Interviewer: What stands out at this site on the target, a bacterial gamma carbonic anhydrase family protein?

Designer: A glutamate on a loop, a negative charge beside a helix rich in nonpolar side chains. The structures here are computed rather than measured, and every effect on binding is a judgement drawn from a modelled interface.

Interviewer: The target sequence is MALYEFNGKVPLVGEGTWIASSSEIIGDVTIGKNCWIGPCAVIRGDFGSITIDDETAIEDGVVIHTPASVSIGTWVTIGHLAMIHGSSVGDYAVVGMNSTLGDNTQVGSWSIVAEHSLVKKNQIIPPYKLYGGVPAVEKGDITDTYRDVMLAGKQMYSELVKQYHRCLRKIA

The starting 66-residue minibinder is MSRREAIEEMRGILRLFGSMHGFQEFTFVSDLDEEEVRRFFEEFLRELRRHQPRAYRRLVRRFGIR

The two are predicted to dock like this:
């Protein structure tokens, strides 16, 4: 079982969410409906609270732990191996794989943090922006074409959740 | 849209999609020449066609690929 109660706080998981058996979900965590919680993800709400809204993908090896709070919106993509340490992430945003969000950061709706980026403590990324680098800086606006690709990628994870419920079998 | 602009947009799309889905070959596209970018973009389009045909059709139209 990947879910742990800690100090009377029990993770809450919405209907249809798929959670890998190798992931660890601890304490004050609320996860919405139809989310993807990938293999080896760690979501640890012991010092602070963590909320993740419907249809969001927390990809493989993502770590979410904070002394304060994390709020992740609906239809968000948190890419493989990302580190989230105290952030609000708006609806439909993409946090690229292997990126780090420092304490007290904000990623606006429909914004992209490019892969392998560092969003510094207290940094605010407005909605509809592309940021990237170490440290992350503005790279441009999110175009209609980028939004099409973002939606396509998010819908592929939504389908993968359904497939994993139907077609995944543990054989050992 | 100029040829160079199209290639650079394809590069950006490959990086975005690879970053969302862990297609590592798409995240190293800065090292690819124009022909290689087009080839990888066609591979990406084949994947997209299977799963998201509306997005596929919009991108094919935008870049004039086929």
């Amino acid at each position: 079982m990947a879910l742990y109660e800690f100090n009377g706080k029990v993770p809450l998981v919405g209907e249809g969410t798929w959670i890998a058996s190798s992931s660890e979900i601890i304490g004050d965590v609320t996860i919405g409906k139809n989310c993807w919680i990938g293999p080896c993800a760690v979501i640890r709400g012991d010092f602070g609270s963590i909320t993740i809204d419907d249809e969001t993908a927390i990809e493989d090896g993502v770590v979410i732990h904070t002394p304060a709070s994390v709020s992740i919106g609906t239809w968000v993509t948190i890419g493989h191996l990302a580190m989230i340490h105290g952030s609000s992430v708006g609806d439909y945003a993409v946090v690229g794989m292997n990126s780090t969000l420092g304490d007290n950061t904000q990623v606006g709706s429909w914004s992209i943090v490019a892969e392998h980026s560092l969003v510094k403590k207290n940094q605010i990324i407005p909605p509809y922006k592309l940021y990237g680098g170490v440290p992350a800086v503005e790279k441009g606006d999110i175009t209609d074409t980028y939004r099409d690709v973002m939606l396509a990628g998010k819908q592929m994870y939504s389908e993968l959740v359904k497939q994993y419920h139907r077609c995944l079998r543990k054989i050992a | 849209m100029s040829r160079r602009e199209a290639i650079e947009e394809m590069r950006g799309i490959l990086r975005l999609f690879g970053s969302m889905h862990g297609f590592q070959e798409f995240t190293f596209v800065s090292d690819l020449d124009e022909e290689e970018v087009r080839r990888f973009f066609e591979e990406f389009l084949r994947e997209l066609r299977r799963h998201q045909p509306r997005a596929y059709r919009r991108l094919v139209r935008r870049f004039g690929i086929r």

Is mutating binder threonine 27 to valine deleterious to binding?

Designer: No, it is predicted to be advantageous, and this mutant becomes the incumbent, the best design so far. This loop position trades contact with target Met97 for packing against target Glu115, which binder Ser19 stops touching. Valine replaces a hydroxyl with a methyl, perhaps suiting the glutamate's carbon stem.

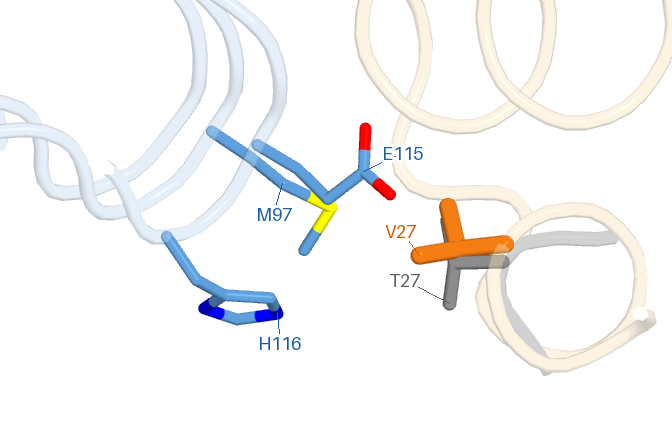
Threonine 27 to valine near target Met97, Glu115 and His116, with the old side chain gray, the new orange and target residues blue. Only one of the repeated predictions is pictured each time, with dashes for its possible hydrogen bonds; the text goes by what most predictions agree on, which may be fewer bonds.

Interviewer: Does methionine 20 to tyrosine tend to improve or spoil binding?

Designer: It tends to spoil it badly in the predictions. From the binder's first helix, Met20 nestles among target Thr77, Val94, Met150 and Gly153. With tyrosine, no reliable complex emerges. A rigid ring probably cannot fit where the flexible chain does.

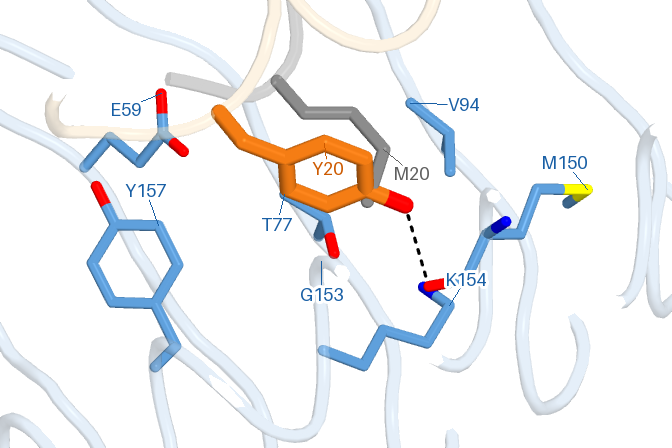
Methionine 20 to tyrosine among target Glu59, Thr77, Val94, Met150, Gly153, Lys154 and Tyr157.

Interviewer: Will a mutant with glycine 18 to aspartate and arginine 62 to aspartate bind worse?

Designer: Yes, far worse, by prediction. First-helix Gly18 only grazes target Met97, whereas aspartate brings negative charge close to target Glu115. In the third helix, Asp62 keeps the arginine's hydrogen bond to target Thr145 but loses its packing. Repulsion is plausible, though neither mutation can be blamed alone.

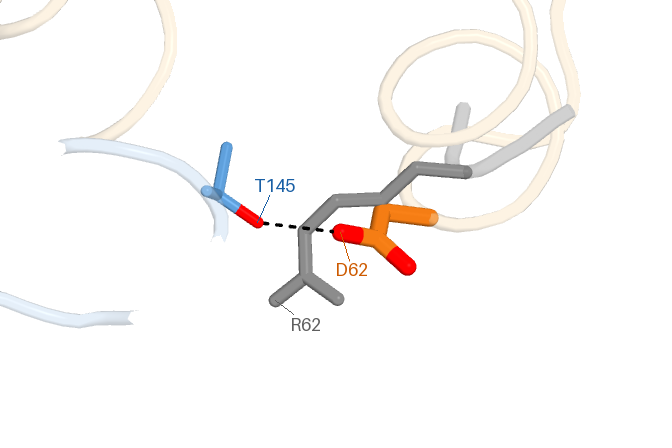
Arginine 62 to aspartate beside target Thr145.

Interviewer: What happens when the binder carries valine 27 to tyrosine?

Designer: Predicted binding deteriorates. The loop residue leaves target Glu115 for Met97, the original threonine's partner, and binder Leu16 loses target Met150. Of these side chains, a compact nonpolar one seems to fit best, so valine stays.

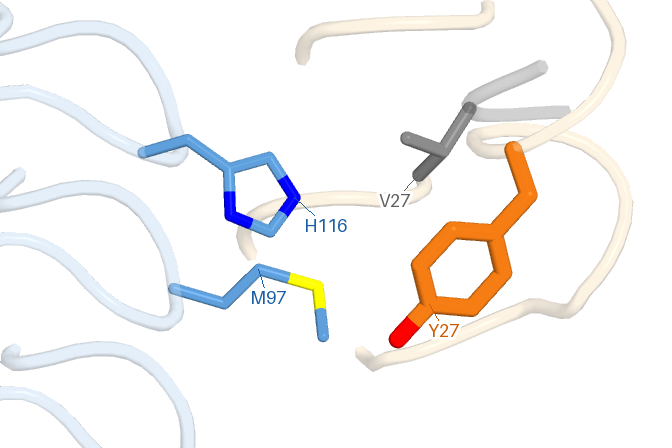
Valine 27 to tyrosine near target Met97 and His116, with the old binder laid onto the new pose.

Interviewer: Compared with the incumbent, does glutamate 9 to tryptophan improve binding?

Designer: No, computed binding declines sharply. Glu9, in the binder's first helix, only brushes target Thr145 in the incumbent. Tryptophan finds no lasting partner, and the binder docks differently. So light a contact hardly explains so large a loss.

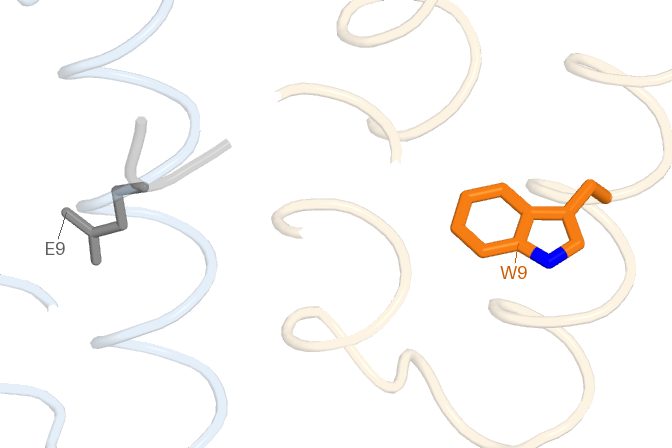
Glutamate 9 to tryptophan, with the old binder laid onto the new pose and no target residue close enough to draw.

Interviewer: Does arginine 54 to asparagine reduce the binder's hold?

Designer: No, the modelled hold is essentially unaffected. Neither side chain at this third-helix position engages the target consistently, so there is presumably little to lose. The incumbent keeps arginine.

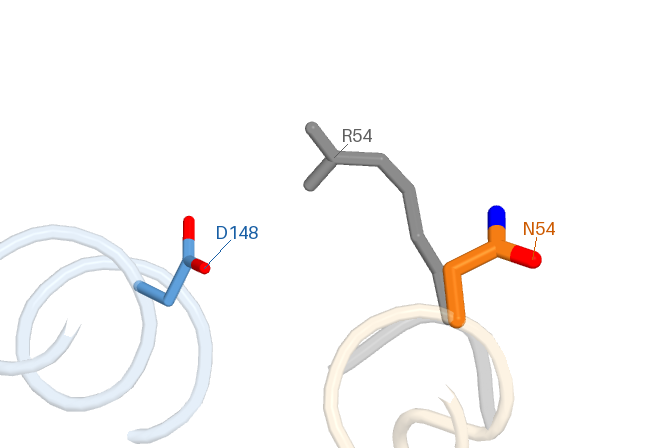
Arginine 54 to asparagine near target Asp148.

Interviewer: Is glycine 12 to serine, together with glutamine 24 to aspartate, deleterious?

Designer: Yes, it is predicted to be severely so. In the first helix, serine presses against target Tyr146, which glycine only skims. In the loop, aspartate retains little of glutamine's contact with target Met97. Binder Ser19 also displaces Val27 as a packing partner of target Glu115. Crowding or the added charge could be responsible, but the mutations' effects cannot be separated.

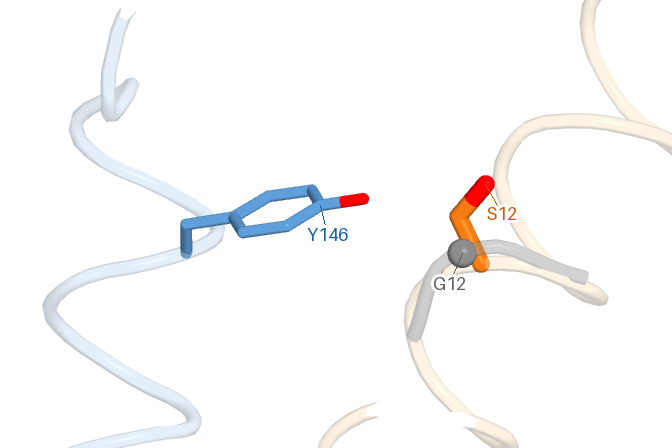
Glycine 12 to serine beside target Tyr146.

Interviewer: Does leucine 16 to alanine help or spoil binding?

Designer: The model has it spoiling binding heavily. Leu16 reaches from the binder's first helix into a hydrophobic patch of target Ile112, Tyr146, Val149 and Met150. The alanine mutant has no dependable placement, probably because a methyl group leaves that space unfilled.

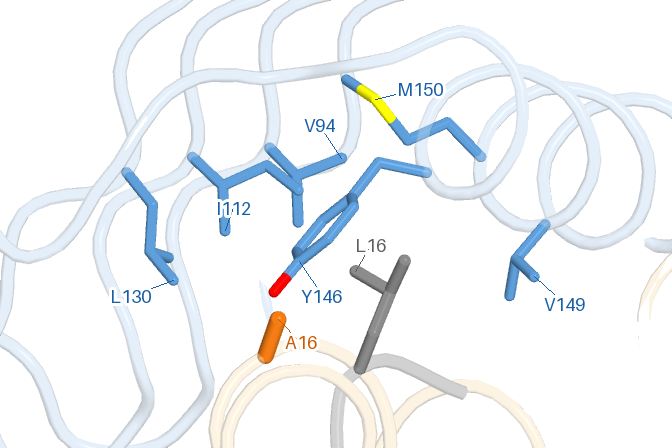
Leucine 16 to alanine among target Val94, Ile112, Leu130, Tyr146, Val149 and Met150.

Interviewer: Is the arginine 15 to tyrosine mutant going to bind worse?

Designer: Yes, it is expected to bind much worse. Binder Arg15, also in the first helix, forms a salt bridge with target Glu115, that loop glutamate. Uncharged tyrosine cannot replace it, and the docking becomes uncertain, suggesting that the charge pair helps position the helix.

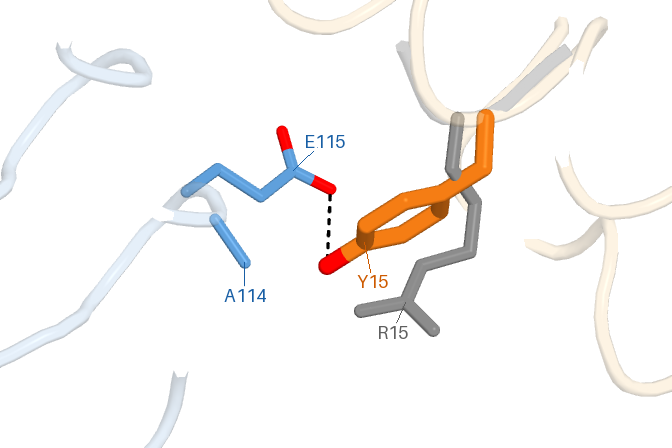
Arginine 15 to tyrosine near target Ala114 and Glu115.

Interviewer: What happens with glutamate 9 to asparagine?

Designer: Modelled binding deteriorates, though less than with tryptophan. The faint contact with target Thr145 disappears, and the binder again shifts. Since a small polar replacement also suffers, bulk alone seems not to be the explanation.

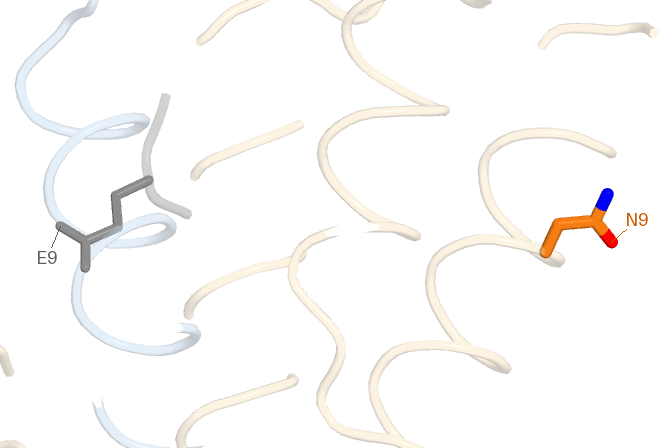
Glutamate 9 to asparagine, with the old binder laid onto the new pose and no target residue within drawing range.

Interviewer: Against the incumbent, does histidine 21 to methionine plus leucine 59 to phenylalanine improve binding?

Designer: Yes, predicted binding improves, and both mutations carry forward. First-helix Met21 gives up histidine's hydrogen bond to the backbone of target Gly153, but still lies against Gly153, Met156 and Tyr157. Third-helix Phe59 rests on target Thr145, Asp148 and Val149, where leucine only grazes Thr145 and Val149. Binder Met20 gains target Lys154, while Leu16 loses target Met150. Fuller nonpolar coverage may explain the gain, but neither mutation earns separate credit.

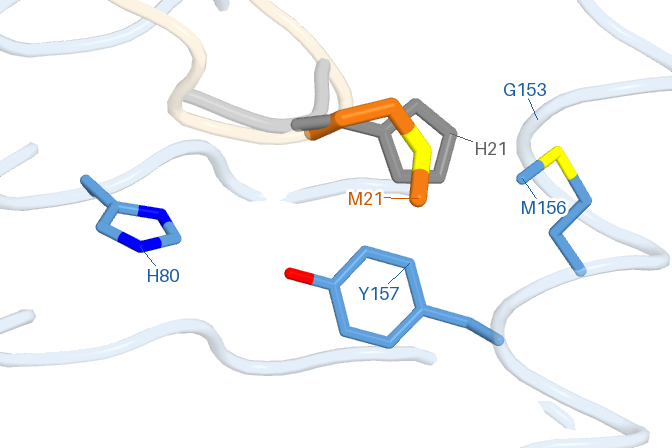
Histidine 21 to methionine near target His80, Gly153, Met156 and Tyr157.

Interviewer: Does phenylalanine 17 to methionine loosen the hold?

Designer: Yes, the computed hold is reduced. From the first helix, Phe17 spans target Val149 and Met156. Methionine keeps Val149 but exchanges Met156 for Gly153. A new backbone hydrogen bond between binder Ser19 and target Met97 does not compensate. The broad ring probably covers this surface better.

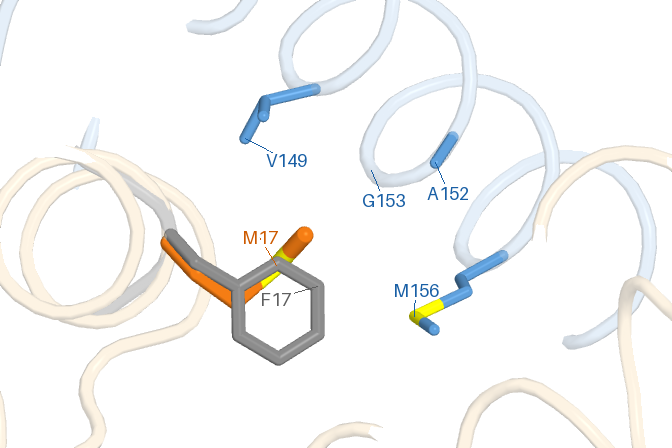
Phenylalanine 17 to methionine near target Val149, Ala152, Gly153 and Met156.

Interviewer: Is glutamate 9 to leucine deleterious?

Designer: Yes, strongly, according to the prediction. In the present incumbent, Glu9 hydrogen-bonds to target Thr145. Leucine's side chain cannot, and no convincing complex forms. Glutamate's reach and polarity together may matter, which would fit tryptophan and asparagine too, although that bond comes and goes between designs.

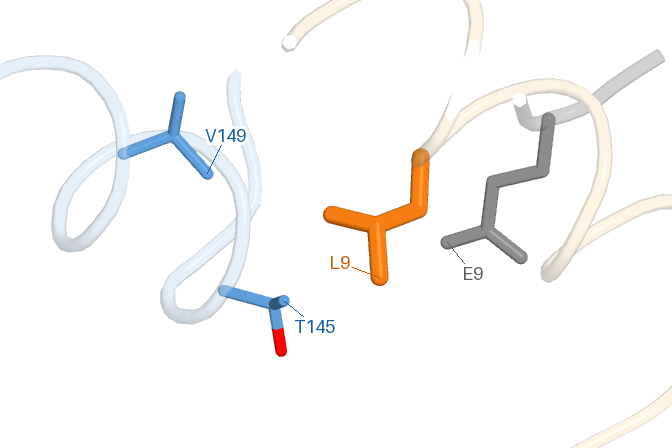
Glutamate 9 to leucine near target Thr145 and Val149.

Interviewer: Does alanine 55 to leucine tend to improve or spoil binding?

Designer: It tends to improve modelled binding, and this mutant becomes the incumbent. Alanine, in the third helix, makes no persistent target contact. Leucine reaches target Asp148, taking over that contact from binder Phe59, while Leu16 regains target Met150. The longer side chain seems to close a gap between the helices.

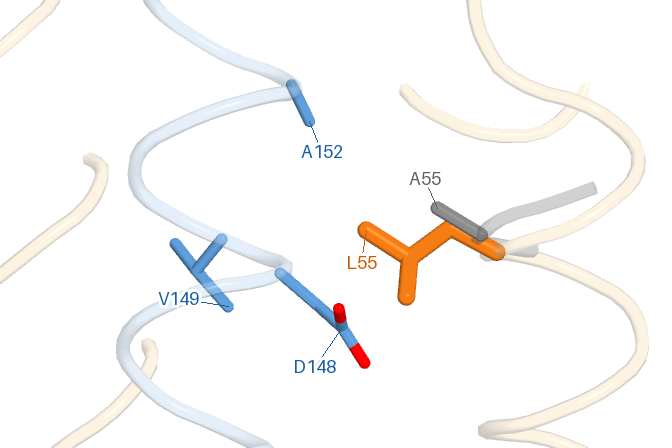
Alanine 55 to leucine near target Asp148, Val149 and Ala152.

Interviewer: Will leucine 55 to glycine bind worse?

Designer: Yes, worse in the model. Glycine scarcely reaches target Asp148. Binder Phe44 picks up target Val149, but Leu16 loses target Met150 and Gln52 loses its hydrogen bond to target Gln155. As with alanine, the missing bulk probably matters, and glycine also tends to destabilize helices.

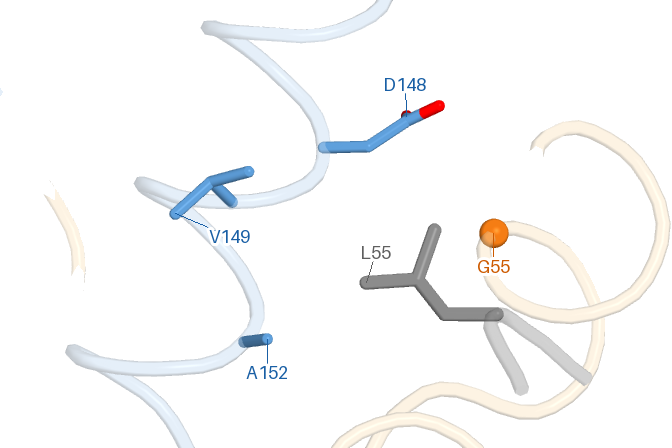
Leucine 55 to glycine near target Asp148, Val149 and Ala152.

Interviewer: What happens with arginine 15 to glutamate and arginine 58 to asparagine together?

Designer: Predicted binding deteriorates greatly. Position 15 turns its salt bridge with target Glu115 into a meeting of like charges. Third-helix position 58 loses its salt bridge with target Asp148 and gains nothing steady. The earlier tyrosine mutant suggests that losing Arg15 could suffice, so Arg58's own contribution remains unknown.

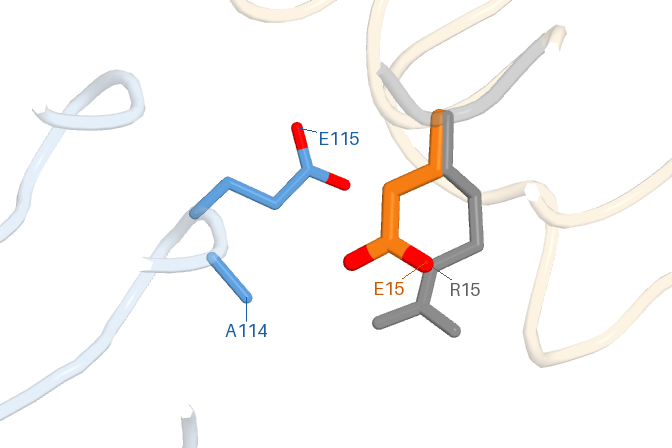
Arginine 15 to glutamate near target Ala114 and Glu115.

Interviewer: Compared with the incumbent, does glutamine 24 to valine improve binding?

Designer: No, expected binding declines steeply. Gln24 only just meets target Met97, yet the valine mutant cannot be placed with confidence. The contacts do not explain this. A branched side chain might distort the binder's loop.

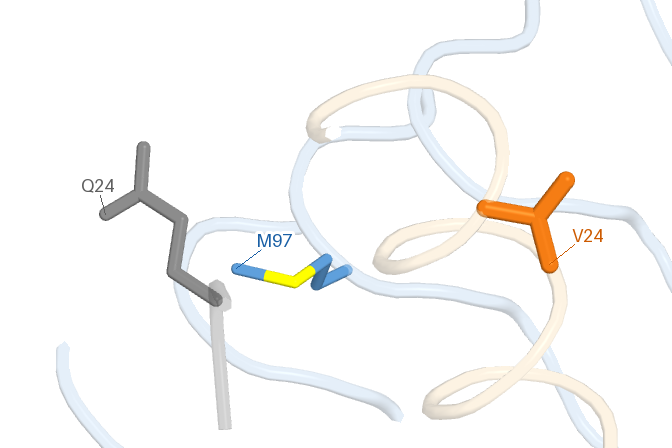
Glutamine 24 to valine near target Met97, with the mutant laid onto the earlier design's pose.

Interviewer: Which design comes out best overall?

Designer: The one combining threonine 27 to valine, histidine 21 to methionine, leucine 59 to phenylalanine and alanine 55 to leucine. Its interface is confidently modelled, and its predicted binding is far better than the starting design's.

Its sequence is MSRREAIEEMRGILRLFGSMMGFQEFVFVSDLDEEEVRRFFEEFLRELRRHQPRLYRRFVRRFGIR

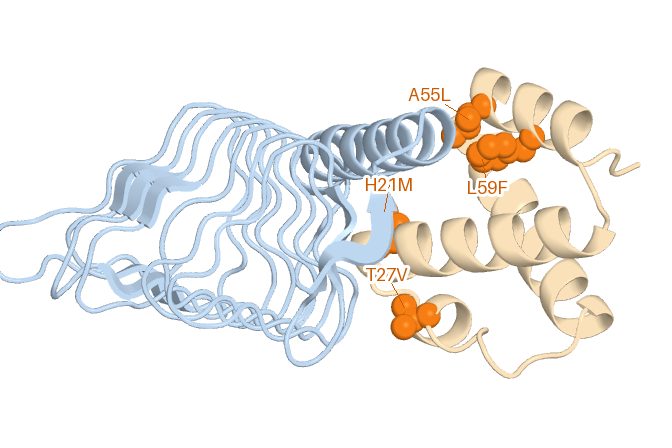
The final complex, with the target pale blue, the binder pale orange and side chains that differ from the start as orange spheres.

Interviewer: What does this target want from a binder?

Designer: The predictions favor a nonpolar first-helix face, with a substantial leucine at 16, a flexible methionine at 20 and an aromatic ring at 17, covering the target around Val149, Met150 and Met156. They favor a positive Arg15 opposite target Glu115 and a compact Val27 alongside it. Further coverage of the target helix comes from binder Leu55 and, supported only as a pair, Met21 and Phe59, while Arg58 pairs with target Asp148.

They also favor keeping binder Glu9 and Gln24, despite their modest contacts. They argue against shrinking positions 16 or 55, putting tyrosine at 15, 20 or 27 and, on the evidence of double mutants, placing negative charge near target Glu115.